Side-chain edits in a nanobody directed at a Cystobacterineae carrier domain

A phenylalanine, carrying its large nonpolar ring on a loop, was the most distinctive residue of the site examined on the carrier domain-containing protein from Cystobacterineae. A nanobody (VHH) directed at this site was edited stepwise, and each variant was compared with the working design, the best obtained up to that point. All structures, and every rise or fall in binding, came from computation and were not checked by experiment.

Target sequence: MSIEHPPITQMEQRLAGYWGELLGLQEIGRGDDFISLGGNSLLATMLANRIEDDLGIRPTMGELFNTLGEVATLCEQLVREQAEAGR

Starting nanobody sequence: EVQLVESGGGVVQPGGSLRLSCAASGFTISSYFLYWYRQAAGIERELIARIDTDGSTRYVDSVKGRFTISRDNSENTMYLQMNSLRAEDTGLYYCAAINIDPYSPDDGPYWGQGTLVTVSS

The predicted pose of the binder on its target:
Amino acid sequence: MSIEHPPITQMEQRLAGYWGELLGLQEIGRGDDFISLGGNSLLATMLANRIEDDLGIRPTMGELFNTLGEVATLCEQLVREQAEAGR
Amino acid sequence: EVQLVESGGGVVQPGGSLRLSCAASGFTISSYFLYWYRQAAGIERELIARIDTDGSTRYVDSVKGRFTISRDNSENTMYLQMNSLRAEDTGLYYCAAINIDPYSPDDGPYWGQGTLVTVSS
Repeated sequence: MSIEHPPITQMEQRLAGYWGELLGLQEIGRGDDFISLGGNSLLATMLANRIEDDLGIRPTMGELFNTLGEVATLCEQLVREQAEAGR
Repeated sequence: EVQLVESGGGVVQPGGSLRLSCAASGFTISSYFLYWYRQAAGIERELIARIDTDGSTRYVDSVKGRFTISRDNSENTMYLQMNSLRAEDTGLYYCAAINIDPYSPDDGPYWGQGTLVTVSS
């Protein structure tokens, strides 16, 4: 059950919102996998676009085919790297 | 008409080996991301291995060093070589495919029916 492992971090909660909107689901857990929830390349592209629009970073399509928690960890890293490059 | 069919599952003792196959029909695997998942009883499916179109691979920590994913585009088949099997590897093993082109009208995800692997003494 996805609710057994709810999103914990702010990034996980943000991404759960995006996944829910794109996949038509209300409850996304940190261990839920994008492909297992019905994600595909079109939805991954839309997700990447949303992340880029809001956060200024763009994960690759392959990187988005992962669990919510792993994608959140990646996005946190990319945001940190972008902030360092922009200084 | 897209199908993925897993085979090669069976009963094996701890420390043993199995090779799973995932044969694709209705599409050519060369333009697809390919994945192995497993599902133990009472647990949600877990991604365990992936292979990209360029042949690069990734594995979850629990199988790293023991499992090898590969693809053979000429046979339109993906494989999972499983060595040093443990009781916790018992489960139903699925393959999945995602078209790399987001503008393809039929890009998946596509799932096989699963092949059962039982590791017991």

Residues were numbered sequentially along each chain rather than by an antibody scheme, and all edits were made in the binder. At the start, binder Phe33 and Tyr35 in CDR1 and Ile98 in CDR3 lay against the target's phenylalanine, Phe65. CDR3 also met target Asn40, Ser41 and Leu42, while the framework reached target Asp33 and Ile35.

1. Asp107→Tyr, in CDR3, sent computed binding sharply down. The aspartate had rested against target Asn40 and formed a hydrogen bond with it. The variant could not be placed reliably on the target, so the tyrosine's contacts were unknown. The starting design may have depended on that polar contact to position its loop.

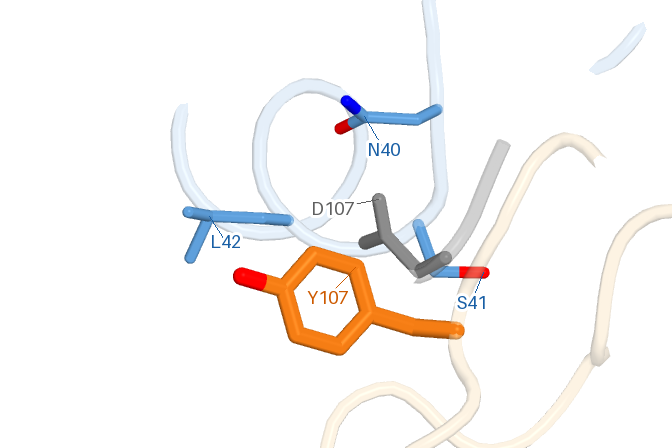
Asp107→Tyr beside target Asn40, Ser41 and Leu42, with the old side chain in gray, the new one in orange and target residues in blue. Here and below, any dashes link polar atoms that lie close in one sampled model; only those that persist from model to model count as bonds in the text.

2. With Ile98→Leu in CDR3, the variant ranked far lower. Isoleucine had bridged target Ile35, Asn40 and Phe65, whereas leucine gave no dependable model of the complex. The two side chains share a size and a nonpolar character but branch at different carbons, which suggested that shape mattered here.

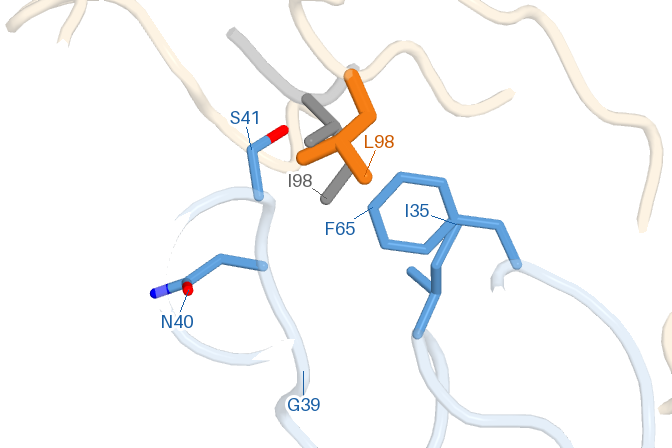
Ile98→Leu among target Ile35, Gly39, Asn40, Ser41 and Phe65.

3. Tyr35→Trp + Pro102→Phe, in CDR1 and CDR3, lowered computed binding. Tryptophan kept the tyrosine's contacts with target Ile35 and Phe65. Proline had fitted against target Ser41, Leu42 and Met61, but its replacement only grazed Ser41. Binder Phe33 also lost its hold on target Met61 and Phe65, although binder Arg50 gained a hydrogen bond to target Asn66. Lost nonpolar packing was a plausible cause, but the two edits could not be separated.

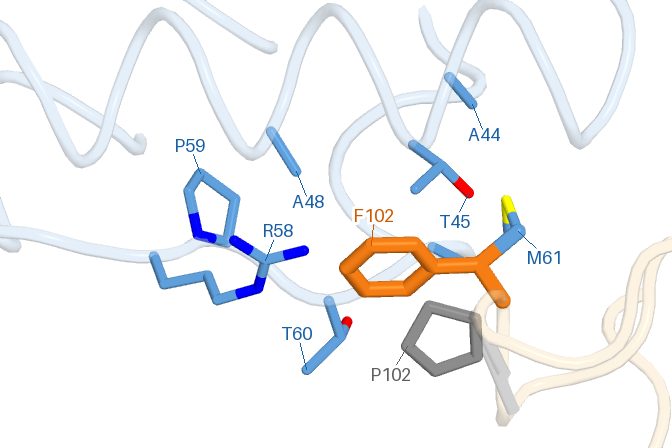
Pro102→Phe, with the old binder laid onto the new pose, near target residues including Ala44, Thr45, Ala48 and Met61.

4. The CDR3 edit Gly108→Lys ranked far below the working design. Glycine had made only glancing contact with target Asn40, and the variant's position on the target was uncertain. So faint a contact did not explain the loss, although a long, positively charged side chain may have been hard to accommodate in this loop.

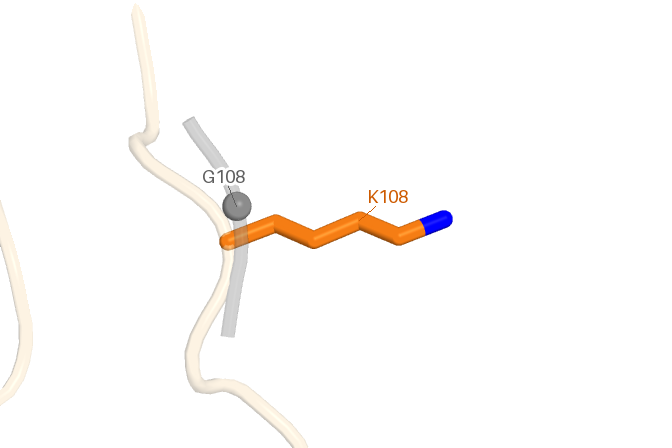
Gly108→Lys, with no target residue near enough to be drawn.

5. Pro102→Phe on its own produced a large drop in computed binding. No trustworthy arrangement of the complex emerged to show what replaced the proline's contacts with target Ser41, Leu42 and Met61. The aromatic ring was possibly too bulky for this part of CDR3. The starting sequence remained the working design.

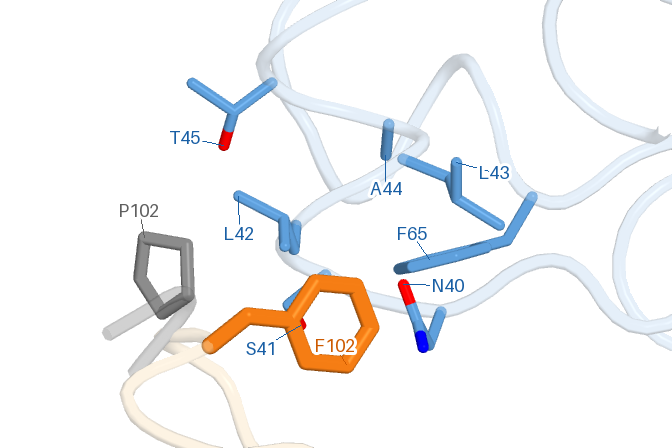
Pro102→Phe, with the variant laid onto the earlier design's pose, near target Asn40 through Thr45 and Phe65.

6. Tyr35→Phe + Asp52→Leu, in CDR1 and CDR2, raised computed binding. Without its hydroxyl, the ring at position 35 still lay against target Ile35 and Phe65. The aspartate had had no consistent partner on the target, whereas leucine settled against Gly62, whose lack of a side chain allows a close approach to the backbone. Both edits reduced polarity around a largely nonpolar patch, which probably made it easier to bury. Neither could be credited alone, and both entered the working design.

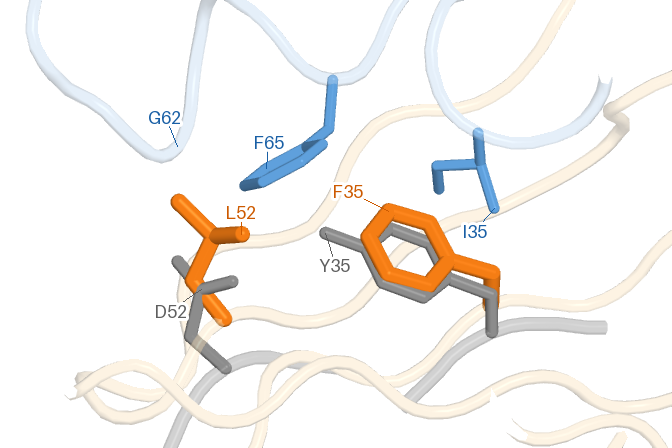
Tyr35→Phe + Asp52→Leu with target Ile35, Gly62 and Phe65.

7. The variant carrying Ile100→Pro in CDR3 ranked higher and became the working design. Both side chains merely brushed target Ser41 and Met61, and binder Ile98 lost its contact with target Ile35. The contacts therefore did not account for the gain.

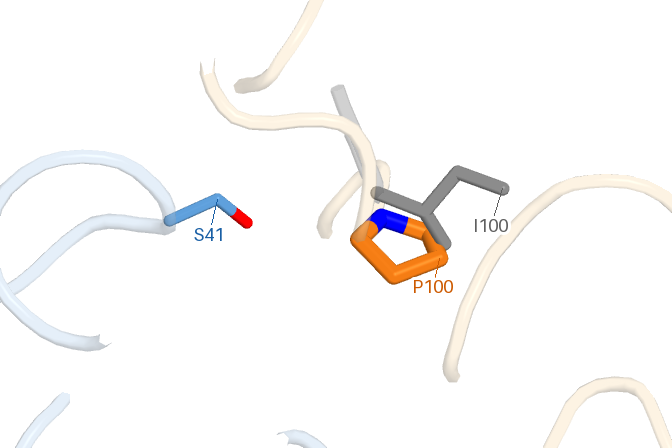
Ile100→Pro next to target Ser41.

8. After Phe35→Tyr + Pro100→Val, computed binding went down. The restored tyrosine met the same target residues, Ile35 and Phe65, and valine remained as peripheral to target Ser41 and Met61 as proline had been. Binder Ile98 regained target Ile35 but lost Asn40. Returning a hydroxyl to nonpolar surroundings may have been costly, though this pair alone could not show which edit was responsible.

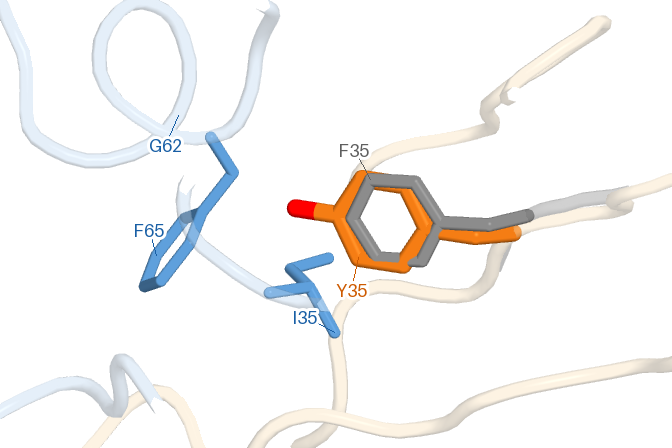
Phe35→Tyr with target Ile35, Gly62 and Phe65.

9. Arg58→Trp, in CDR2, ranked above the working design. Arginine had leaned on target Leu74. Tryptophan instead lay against target Asn66 and the helical residue Glu70, with a hydrogen bond to the latter. An indole combines a broad flat face with a hydrogen-bond donor, and that combination appeared to suit this polar part of the site. The edit was carried forward.

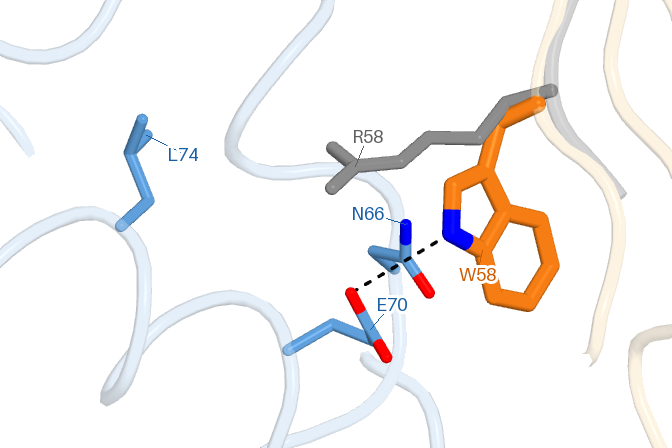
Arg58→Trp beside target Asn66, Glu70 and Leu74.

10. Phe33→Leu + Leu52→Arg, in CDR1 and CDR2, brought computed binding down steeply. Phenylalanine had covered target Met61, Gly62 and Phe65, and the smaller leucine no longer reached Met61. At position 52, close contact with target Gly62 gave way to marginal contacts with Thr60, Gly62 and Glu63, with no salt bridge to the glutamate. Both edits thinned the packing on one stretch of the target, so either could have contributed.

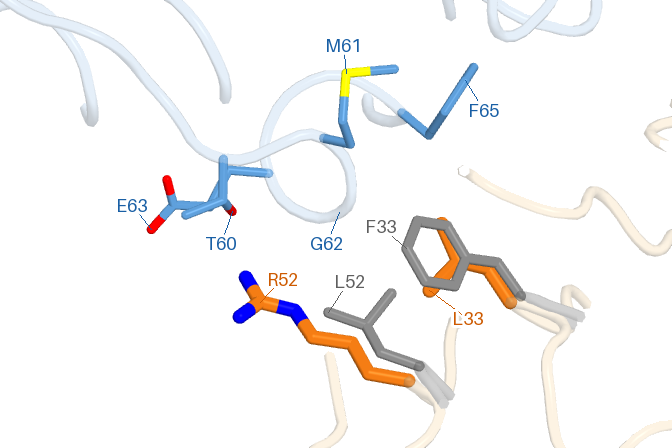
Phe33→Leu + Leu52→Arg facing target Thr60, Met61, Gly62, Glu63 and Phe65.

11. Made alone, Pro100→Val left computed binding essentially unchanged, and proline was retained. Either residue skimmed target Ser41 and Met61. Binder Arg50 gained a hydrogen bond to the backbone of target Phe65, while binder Glu44 lost contact with target Met1. The proline ring thus seemed dispensable, which pointed to Phe35→Tyr as the liability in variant 8, although the working design had since acquired Trp58.

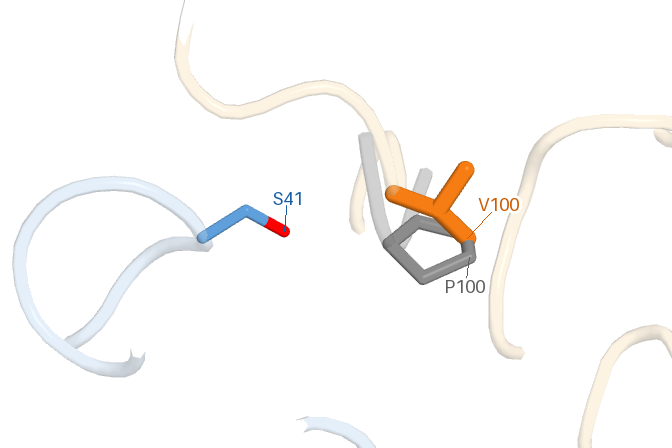
Pro100→Val next to target Ser41.

12. The pair Phe33→Tyr + Pro102→Val ranked lower. Tyrosine preserved the ring's contacts with target Met61, Gly62 and Phe65 and added a hydrogen bond to the Gly62 backbone. Valine kept only a light touch on target Ser41, where proline had sat closely against both Ser41 and Leu42. That uncompensated loss in CDR3 was the more visible defect, but neither edit was isolated.

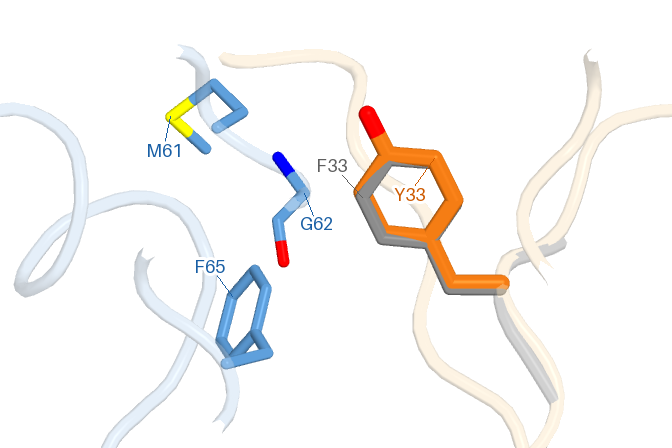
Phe33→Tyr with target Met61, Gly62 and Phe65.

13. Pro102→Leu ranked about level with the working design and was not adopted. Like valine, leucine gave up target Leu42 and scarcely reached Ser41. Here, however, binder Tyr103 came to rest on both residues, and binder Pro100 closed against target Met61. These neighbours apparently made up for the missing proline, a compensation not seen with valine or phenylalanine.

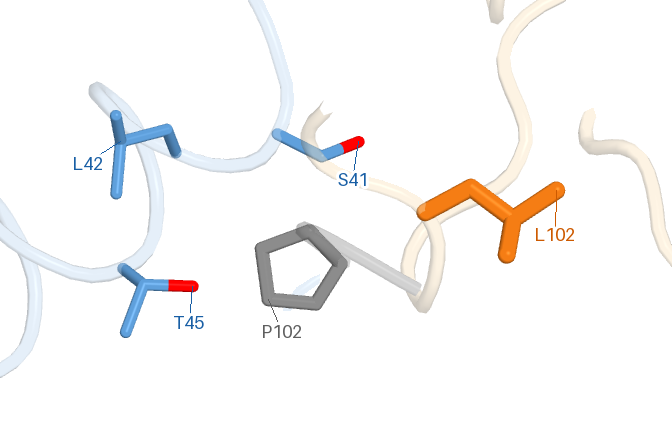
Pro102→Leu near target Ser41, Leu42 and Thr45.

14. When Asp107→Tyr was repeated in the current working design, computed binding held steady. By this stage the aspartate lay only loosely against target Asn40 and Ser41, without its original hydrogen bond, and tyrosine made close contact with Asn40. There was presumably less to lose than in variant 1, so the effect of the same edit depended on the surrounding design. Aspartate was kept.

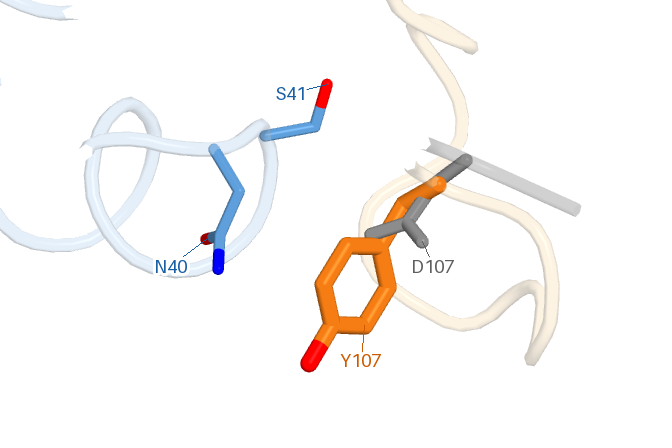
Asp107→Tyr beside target Asn40 and Ser41.

15. Phe33→Tyr + Gly108→Gln made no appreciable difference to the ranking, and neither edit was kept. Tyrosine again covered target Met61, Gly62 and Phe65 and bonded to the Gly62 backbone, while glutamine lost the glycine's faint contact with target Asn40. Binder Arg50 gained a hydrogen bond to the backbone of target Phe65, and binder Glu44 parted from target Met1. Unless the edits offset each other, tyrosine was tolerated at position 33, making Pro102→Val the likelier cause of the decline in variant 12.

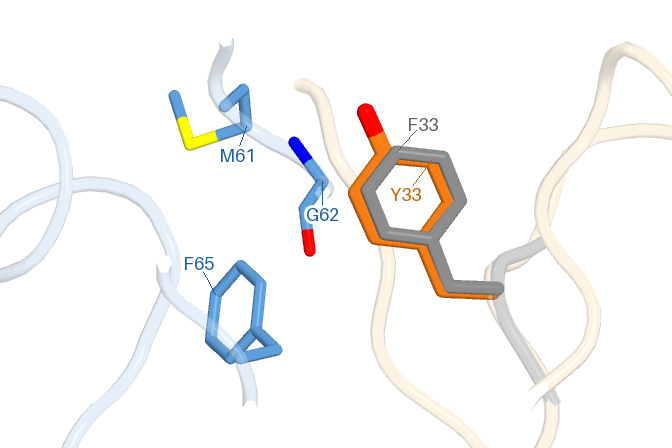
Phe33→Tyr alongside target Met61, Gly62 and Phe65.

16. With Ile98→Trp, computed binding went down by a wide margin. Isoleucine had contacted target Asn40 and Phe65. Tryptophan kept both, added Ile35 and Gly39, and formed a hydrogen bond to target Ser41. Elsewhere, however, binder Leu47 lost target Asn66, binder Trp111 lost target Ile35, and binder Arg50 lost its hydrogen bond to the backbone of target Gly62. The large ring probably won its local contacts by disturbing the fit of the wider interface.

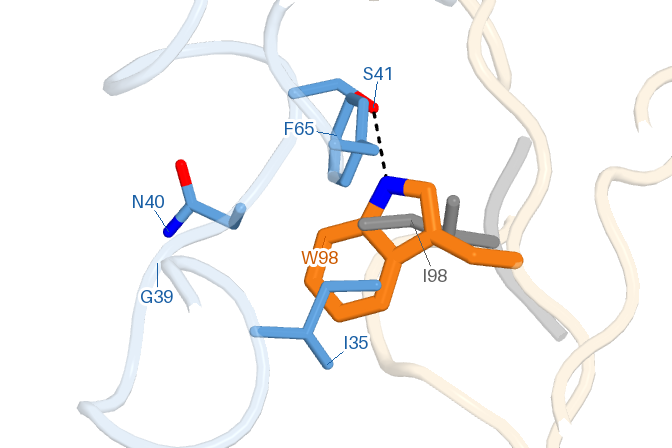
Ile98→Trp among target Ile35, Gly39, Asn40, Ser41 and Phe65.

17. Asn99→Asp, in CDR3, ranked much the same and was not carried forward. Both residues formed a hydrogen bond to target Ser41 through their own backbone, which probably explained the indifference to an added side-chain charge. Binder Arg50 gained a bond to the backbone of target Phe65 without evident benefit.

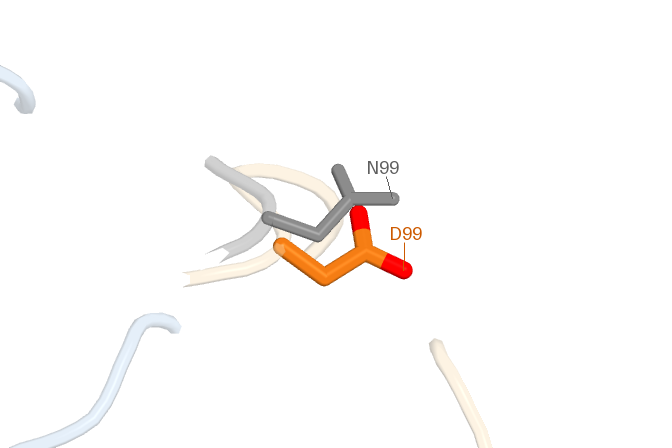
Asn99→Asp, with no target residue close enough to appear.

18. Phe33→Gln reduced computed binding. The ring's close contacts with target Met61, Gly62 and Phe65 all became tenuous. A flexible polar amide seemed a poor substitute for an aromatic face on this patch, consistent with the packing preserved by tyrosine and partly lost by leucine.

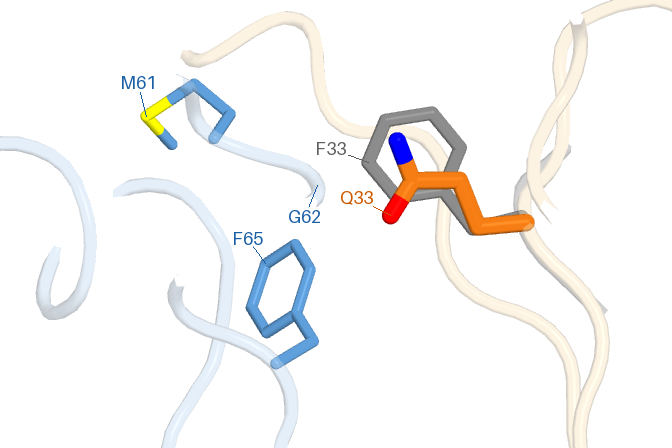
Phe33→Gln with target Met61, Gly62 and Phe65.

The best design overall was variant 9, which carried Tyr35→Phe + Asp52→Leu + Arg58→Trp + Ile100→Pro. It ranked far higher than the starting nanobody, and its interface was predicted with confidence.

Final nanobody sequence: EVQLVESGGGVVQPGGSLRLSCAASGFTISSYFLFWYRQAAGIERELIARILTDGSTWYVDSVKGRFTISRDNSENTMYLQMNSLRAEDTGLYYCAAINPDPYSPDDGPYWGQGTLVTVSS

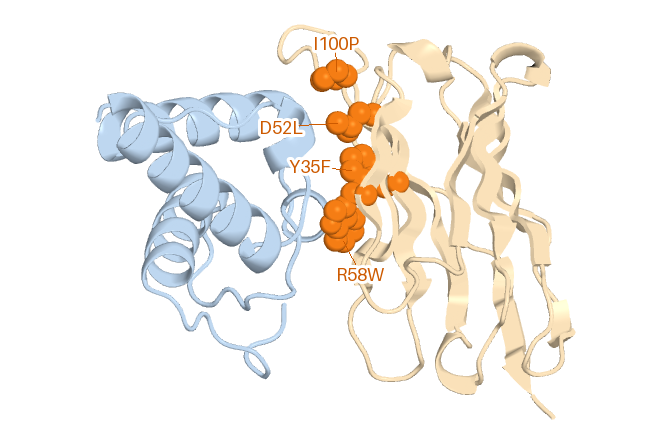
The whole final complex, with the target in pale blue, the binder in pale orange and the side chains that differ from the start as orange spheres.

Taken together, the predictions favored a nonpolar cradle for target Phe65: an aromatic ring at binder position 33 that also covered target Met61 and Gly62, phenylalanine at 35 reaching target Ile35, and isoleucine at 98. In CDR2 they favored tryptophan at 58 against target Asn66 and Glu70, along with leucine at 52 over target Gly62, although the leucine was never assessed alone. In CDR3, proline or valine served at 100, and proline at 102 covered target Ser41 and Leu42, with leucine tolerated when a neighbour took over those contacts. Hydrogen bonds from binder Tyr37, Arg50 and the backbone of residue 99 to target Asp33, Gly62 and Ser41, respectively, accompanied this packing.

The predictions disfavored leucine or tryptophan at binder position 98, glutamine at 33 and, in the starting design, phenylalanine at 102, tyrosine at 107 and lysine at 108. Less directly, they argued against tyrosine at 35, valine at 102, and leucine at 33 combined with arginine at 52. Added bulk or an extra hydrogen bond was not in itself enough to raise computed binding, which appeared to depend on preserving the close fit around target Phe65.